Biochemist: The target is a helix-turn-helix transcriptional regulator from Sporosarcina: MISENGVPFYLIQTLHSLRLKYGMNSIDLAERIGVSLTTYEEWEKDSSAISFNHMLKLEEVFQMPSKYIYFGKDITLSNPERTNRK

The starting nanobody, numbered sequentially, is: EVQLVESGGGLVQPGGSLRLSCAASDYTISDDDIGWYRQAPGKGREFVAAITSDGSTEYADSVKGRFTISRDNSKNTVYLQMNSLRAEDTAVYYCAARRHRYFPLVYWGQGTQVTVSS

Structural biologist: All structures and binding effects here are computed, not measured.

Biochemist: The first round is Y27->W/R99->S. What happens?

Structural biologist: It is predicted to strengthen binding. In CDR1, W27 grazes the target's E4, where tyrosine had no lasting contact. In CDR3, S99 gives up arginine's salt bridge to E4. The contacts don't explain the gain, but that bridge seems dispensable. Both mutations enter the baseline.

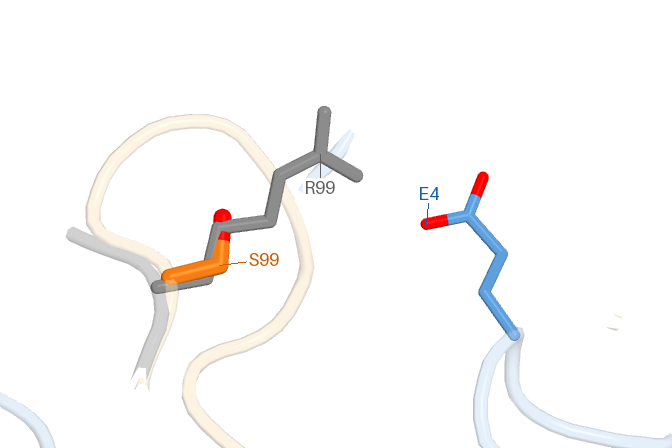
R99->S near E4, with the old side chain gray, the new one orange and target residues blue. Each close-up shows one of several predicted models, with close polar atoms joined by dashes; the discussion ignores those that don't recur across predictions.

Biochemist: And H100->R/F103->S/P104->G, all in CDR3?

Structural biologist: The calculation favors it. R100 rests against the target's S48, which histidine only brushed. S103 and G104 surrender side-chain packing around the target's F9, I12, Y70, F71 and G72, but position 104 keeps its backbone hydrogen bond to F71. The binder's Y107 regains a hydrogen bond to E4. Smaller residues may let the loop settle better, though no mutation can be credited alone. All three carry forward.

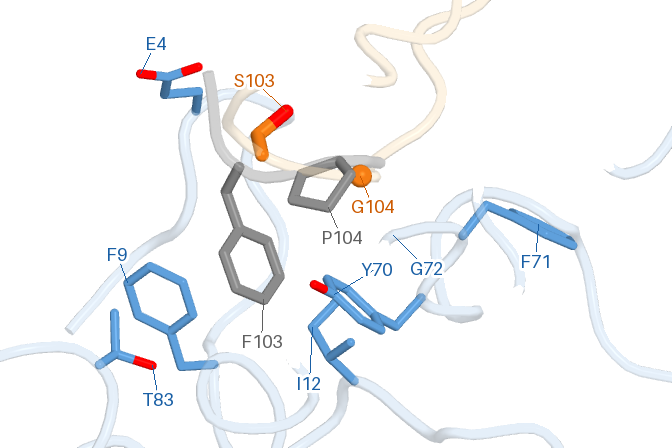
F103->S/P104->G beside target residues including F9, I12, Y70 and F71.

Biochemist: What about D33->E/L105->R?

Structural biologist: The predicted effect is strongly negative, and the nanobody cannot be placed reliably. In the baseline, CDR1's D33 lies against the target's F52, and CDR3's L105 against N5 and I12. A longer acid or a charge beside greasy I12 could be at fault.

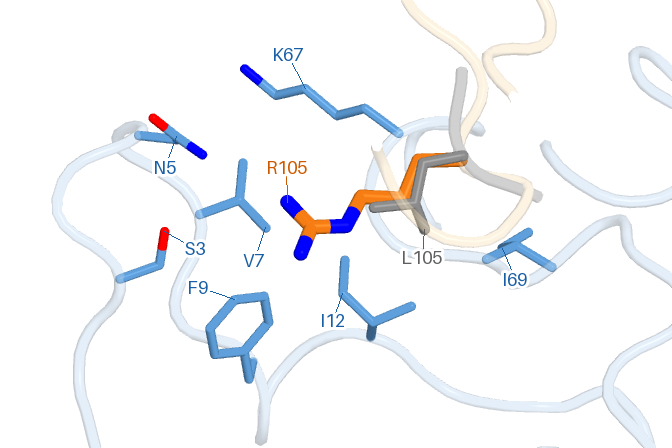
L105->R with target residues including N5, F9 and I12.

Biochemist: Suppose L105->R comes with a different partner, as S103->N/L105->R?

Structural biologist: That is predicted to weaken binding. N103, like serine, makes only glancing contacts. R105 still meets the target's I12, and adds a hydrogen bond to V7's backbone and a salt bridge to E81. But the binder's V106 loses its backbone hydrogen bond to N5 and its contact with S66, so the new bonds may come at a neighbor's expense.

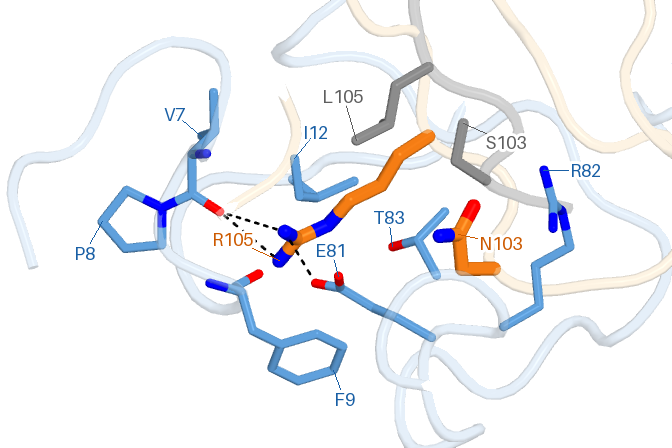
S103->N/L105->R near the target's V7, I12 and E81.

Biochemist: How does S103->D/G104->L fare?

Structural biologist: It is heavily disfavored by the calculation. D103 only skims the target. L104 leans on the target's F71 and G72 but lacks glycine's backbone bond to F71. The binder's V106 and W108 let go of S66, and Y107 loses its bond to E4, suggesting that the whole loop shifts.

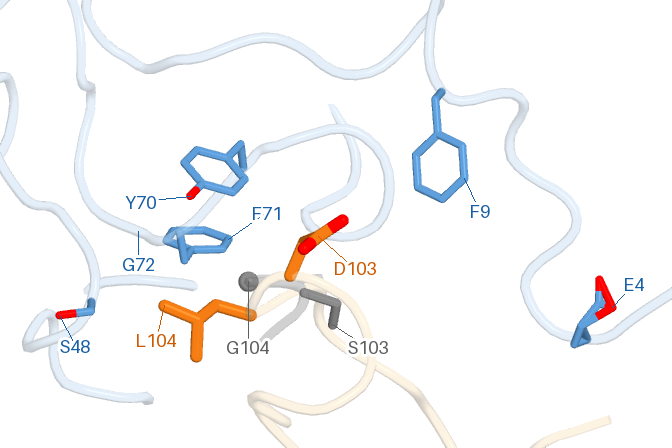
S103->D/G104->L near the target's Y70, F71 and G72.

Biochemist: Next is G104->N/L105->Y.

Structural biologist: Binding is predicted to weaken sharply. N104 contacts the target's Y70 instead of bonding to F71, while Y105 keeps I12 but leaves N5. Y107's bond to E4 goes too. Glycine allows backbone angles that most residues resist, which may help it reach F71.

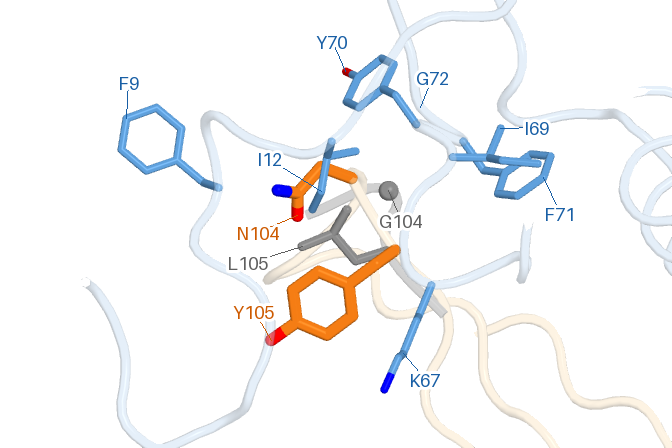
G104->N/L105->Y beside the target's I12, Y70 and F71.

Biochemist: What does R100->E/G104->Y do?

Structural biologist: It has a large negative predicted effect. E100 drops arginine's contact with the target's S48. Y104 spreads across S48, F71 and G72, yet the F71 backbone bond disappears, as does Y107's bond to E4. Extra surface contact apparently cannot replace them.

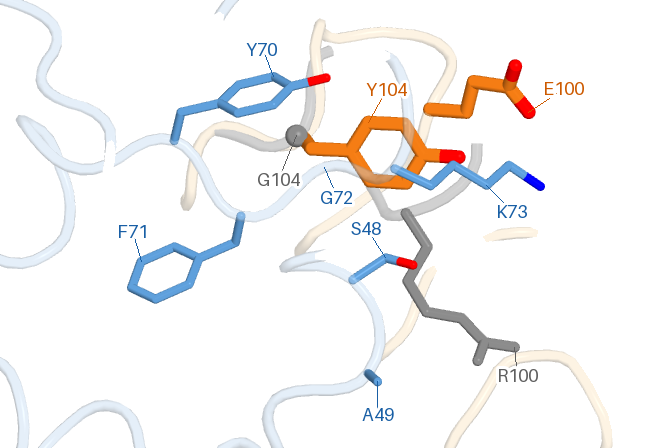
R100->E/G104->Y with the target's S48, F71 and G72.

Biochemist: And W27->H/A50->W/R100->M?

Structural biologist: The calculation disfavors it. In CDR2, W50 touches the target's S51 as well as the F52 that alanine already met. Meanwhile H27 loses the contact tryptophan had settled into with E4, and M100 leaves S48. Either those losses or crowding near F52 could be responsible.

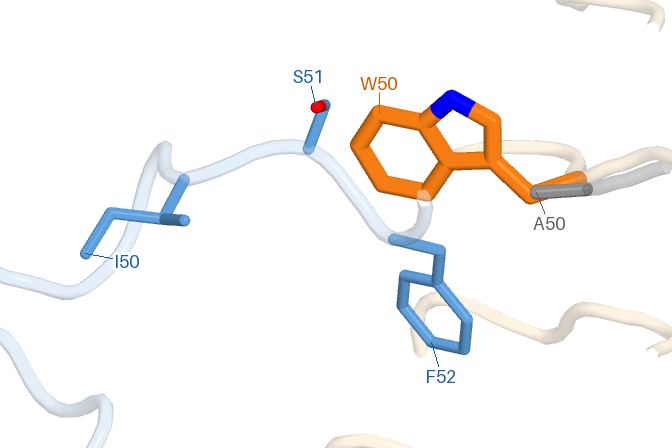
A50->W beside the target's I50, S51 and F52.

Biochemist: What about the conservative pair I34->L/L105->I?

Structural biologist: Its predicted effect is negative. CDR1's position 34 only grazes the target's F52 either way. I105 retains N5 and I12 and adds S3, but the binder's Y107 loses its bond to E4. Branching closer to the backbone might nudge the loop, though the contacts offer little explanation.

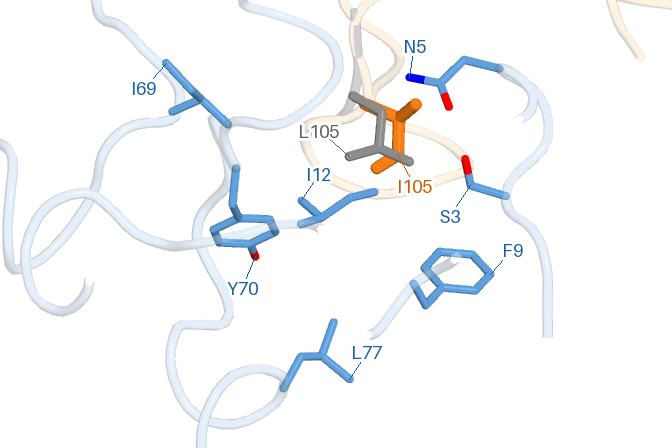
L105->I near the target's S3, N5 and I12.

Biochemist: Then R98->K/S103->Y/G104->P, within CDR3?

Structural biologist: Weaker binding is predicted. K98 preserves arginine's hydrogen bonds to the target's S48 and I50 backbone and its F52 contact, but loses M55 and F71, perhaps for want of the broad guanidinium group. Y103 and P104 restore packing like the starting loop's, with the F71 bond intact. The nanobody's N-terminus gains contacts with E4 and G6, while V106 leaves S66 and Y107 loses its E4 bond.

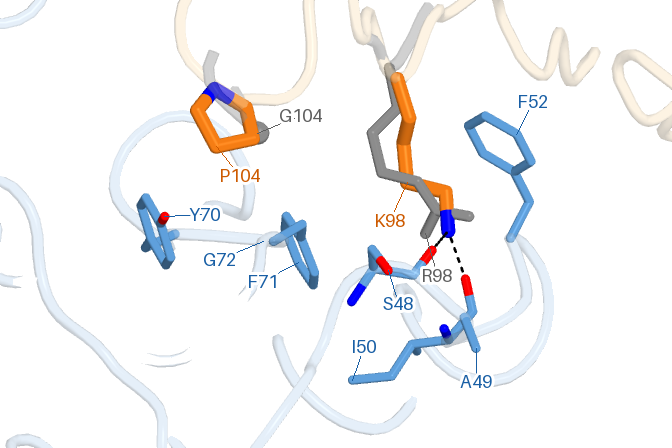
R98->K/G104->P with target residues including S48, I50, F52 and F71.

Biochemist: How about W27->R/L105->W?

Structural biologist: This pair is disfavored by the calculation. R27 turns a packing contact with the target's E4 into a salt bridge. W105 keeps I12 and reaches S3, F9 and Y70, but leaves N5. The binder's V2 and Y102 now touch E4, while Y107's bond to it breaks. The larger ring may rearrange this region without fitting it better.

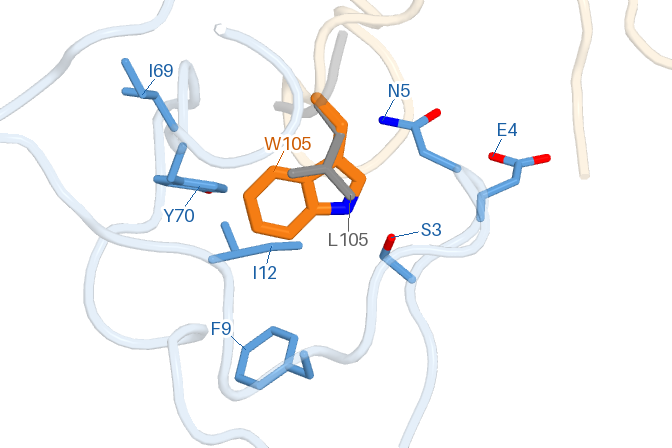
L105->W among the target's S3, F9, I12 and Y70.

Biochemist: What comes of G35->V/E58->I?

Structural biologist: The calculation strongly disfavors it and yields no dependable binding arrangement. In the baseline, CDR1's G35 sits at the edge of the target's F52, and CDR2's E58 skims S51, F52 and N53. Valine might crowd F52, or isoleucine might suit those polar neighbors poorly.

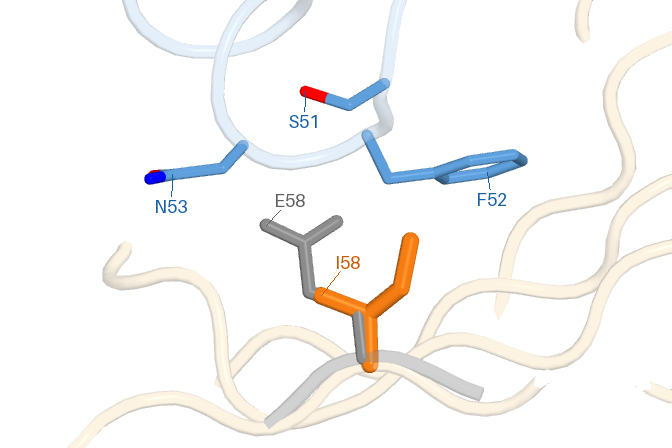
E58->I laid onto the baseline's pose, near the target's S51, F52 and N53.

Biochemist: And R101->D/Y107->V in CDR3?

Structural biologist: The predicted effect is positive. R101 had no persistent partner, whereas D101 forms a salt bridge with the target's K73. V107 abandons tyrosine's hydrogen bond and packing at E4, merely brushing N5 and R85, so that bond is not essential. Elsewhere, the binder's V2 bonds backbone to backbone with E4, E1 meets G6, and D32 pairs with R85. Better charge matching and extra room may both help. Both mutations join the baseline.

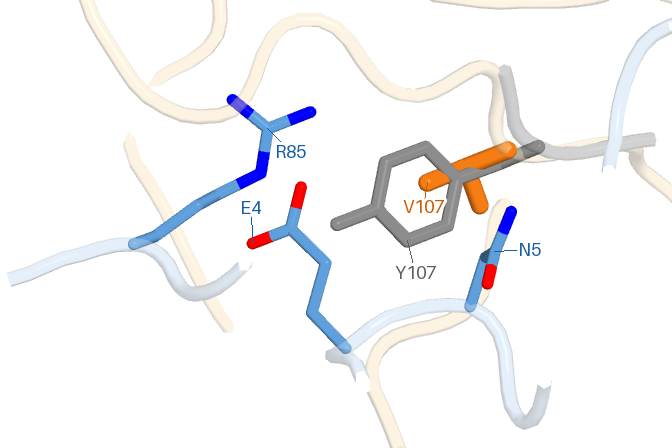
Y107->V near the target's E4, N5 and R85.

Biochemist: What follows from D32->Y/G104->F?

Structural biologist: It is predicted to weaken binding greatly. CDR1's Y32 cannot keep aspartate's salt bridge to the target's R85, and F104 loses the F71 bond without finding another partner. The binder's R98 gains backbone bonds to S47 and F71, but W27 leaves R85, S103 loses its bond to E4, and V106 leaves F71. The damage appears to spread across both loops.

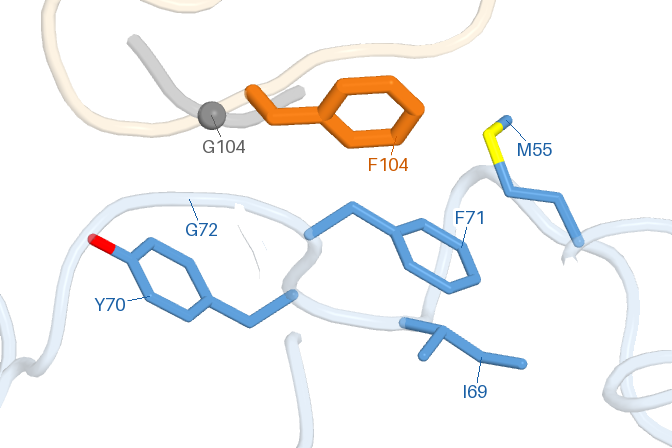
G104->F near the target's Y70, F71 and G72.

Biochemist: Now D33->V/S103->T/G104->M?

Structural biologist: The predicted effect is severely negative, with no trustworthy model of the complex. The mutations alter D33's contact with the target's F52, S103's hydrogen bond to E4, and the glycine bonded to F71. Any of them could be the cause.

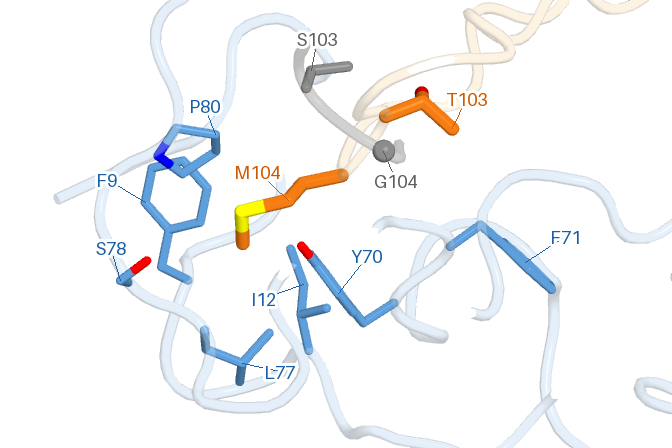
S103->T/G104->M with target residues including F9, Y70 and F71.

Biochemist: What about S103->Y/G104->P, this time keeping R98?

Structural biologist: That is strongly disfavored by the calculation. Y103 trades serine's bond to the target's E4 and its contact with T83 for F9. P104 detaches from the target, and the binder's E1 leaves G6. Proline held the F71 bond in earlier designs, so its fit seems to depend on the surrounding loop.

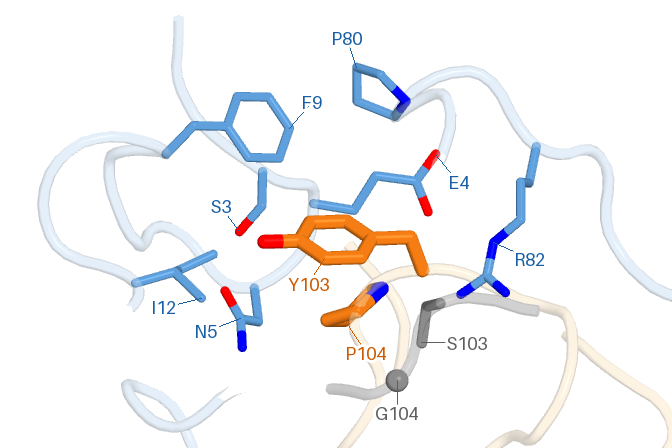
S103->Y/G104->P near the target's E4, F9 and I12.

Biochemist: And A50->I/L105->F?

Structural biologist: Much weaker binding is predicted, and the nanobody's placement becomes uncertain. Baseline A50 meets the target's F52, while L105 nestles against N5, I12 and T83. Both replacements are hydrophobic but larger, so crowding is plausible, though new contacts cannot be read.

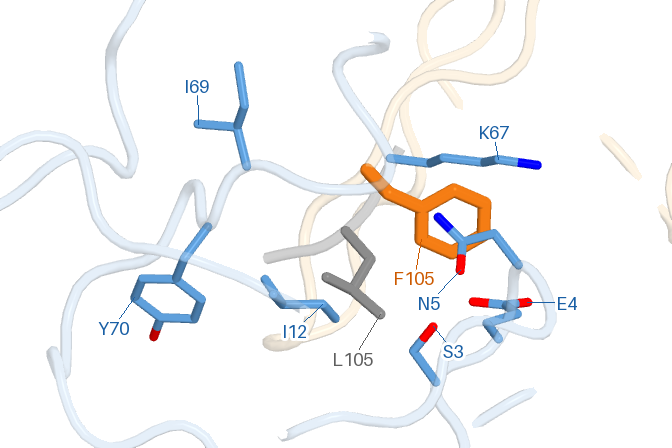
L105->F with target residues including N5, I12 and Y70.

Biochemist: How does I34->F/Y102->R turn out?

Structural biologist: Its predicted effect is negative. F34 grazes the target's F52 just as isoleucine did, and CDR3's R102 loses tyrosine's faint contact with R82. The binder's W27 and D32 both release R85. Added positive charge may repel this basic tail, or phenylalanine may shift CDR1.

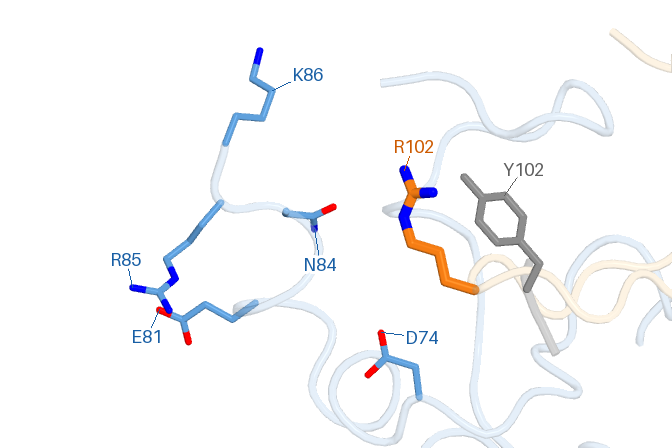
Y102->R near the target's E81, R85 and K86.

Biochemist: What about D32->S/S99->F/R100->I?

Structural biologist: It is predicted to weaken binding substantially. S32 forfeits the salt bridge to the target's R85. F99 settles against E4, where serine only skimmed F71 and R85, and I100 keeps just a faint touch on K73. The binder's Y102, L105 and V107 gain packing, but W27 leaves R85 and S103 loses its E4 bond. Hydrophobic contact seems a poor substitute for those polar links.

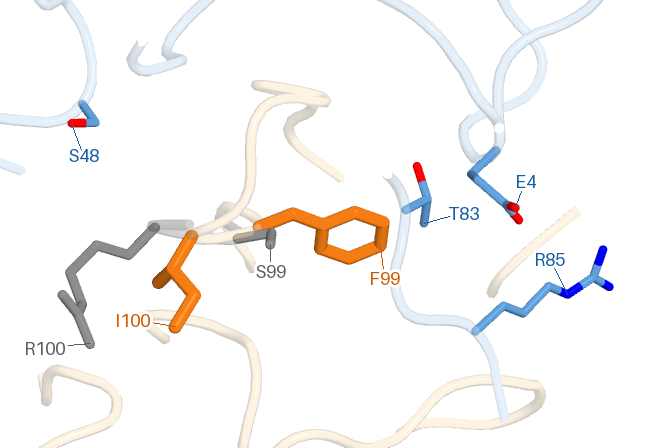
S99->F/R100->I near the target's E4, S48 and R85.

Biochemist: Which design comes out best overall?

Structural biologist: The one carrying Y27->W/R99->S/H100->R/R101->D/F103->S/P104->G/Y107->V. It is predicted to bind far better than the start, with a confidently modelled interface. Its sequence is: EVQLVESGGGLVQPGGSLRLSCAASDWTISDDDIGWYRQAPGKGREFVAAITSDGSTEYADSVKGRFTISRDNSKNTVYLQMNSLRAEDTAVYYCAARSRDYSGLVVWGQGTQVTVSS

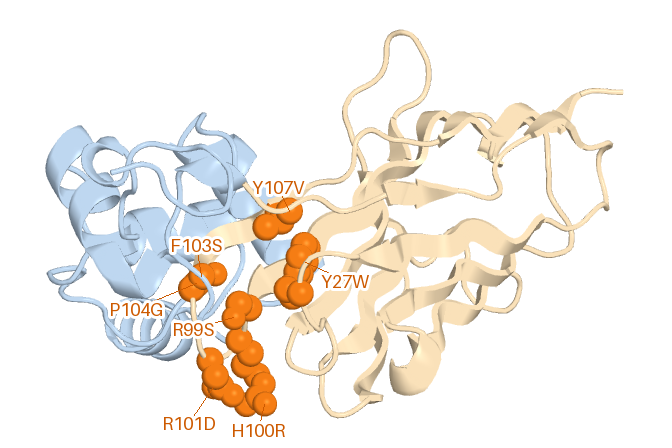
The final complex, with the target pale blue, the binder pale orange and side chains that differ from the start as orange spheres.

Biochemist: So what does this target want from a binder?

Structural biologist: The predictions favor enclosing the target's F52 with the binder's D33, small A50 and aromatic framework residues Y37 and F47. Beside them, framework R45 pairs with the target's E59, and W108 bonds to S66. In CDR3, they favor arginine at 98, bonding to the S48 and I50 backbone while touching F52, M55 and F71. A small polar S103 reaches E4, and G104 offers its backbone to F71. Modest aliphatic side chains follow: L105 against I12, and V106 against M55 and F71, with its backbone bonded to N5. At the rim, the favored design has acids at 32 and 101 facing the target's R85 and K73, W27 against R85, and a small V107.

The predictions argue against bulk at 50 or 104, replacing L105, losing D32's charge, and trading backbone hydrogen bonds for extra packing. Since every round combines mutations, these preferences for individual positions remain inferences.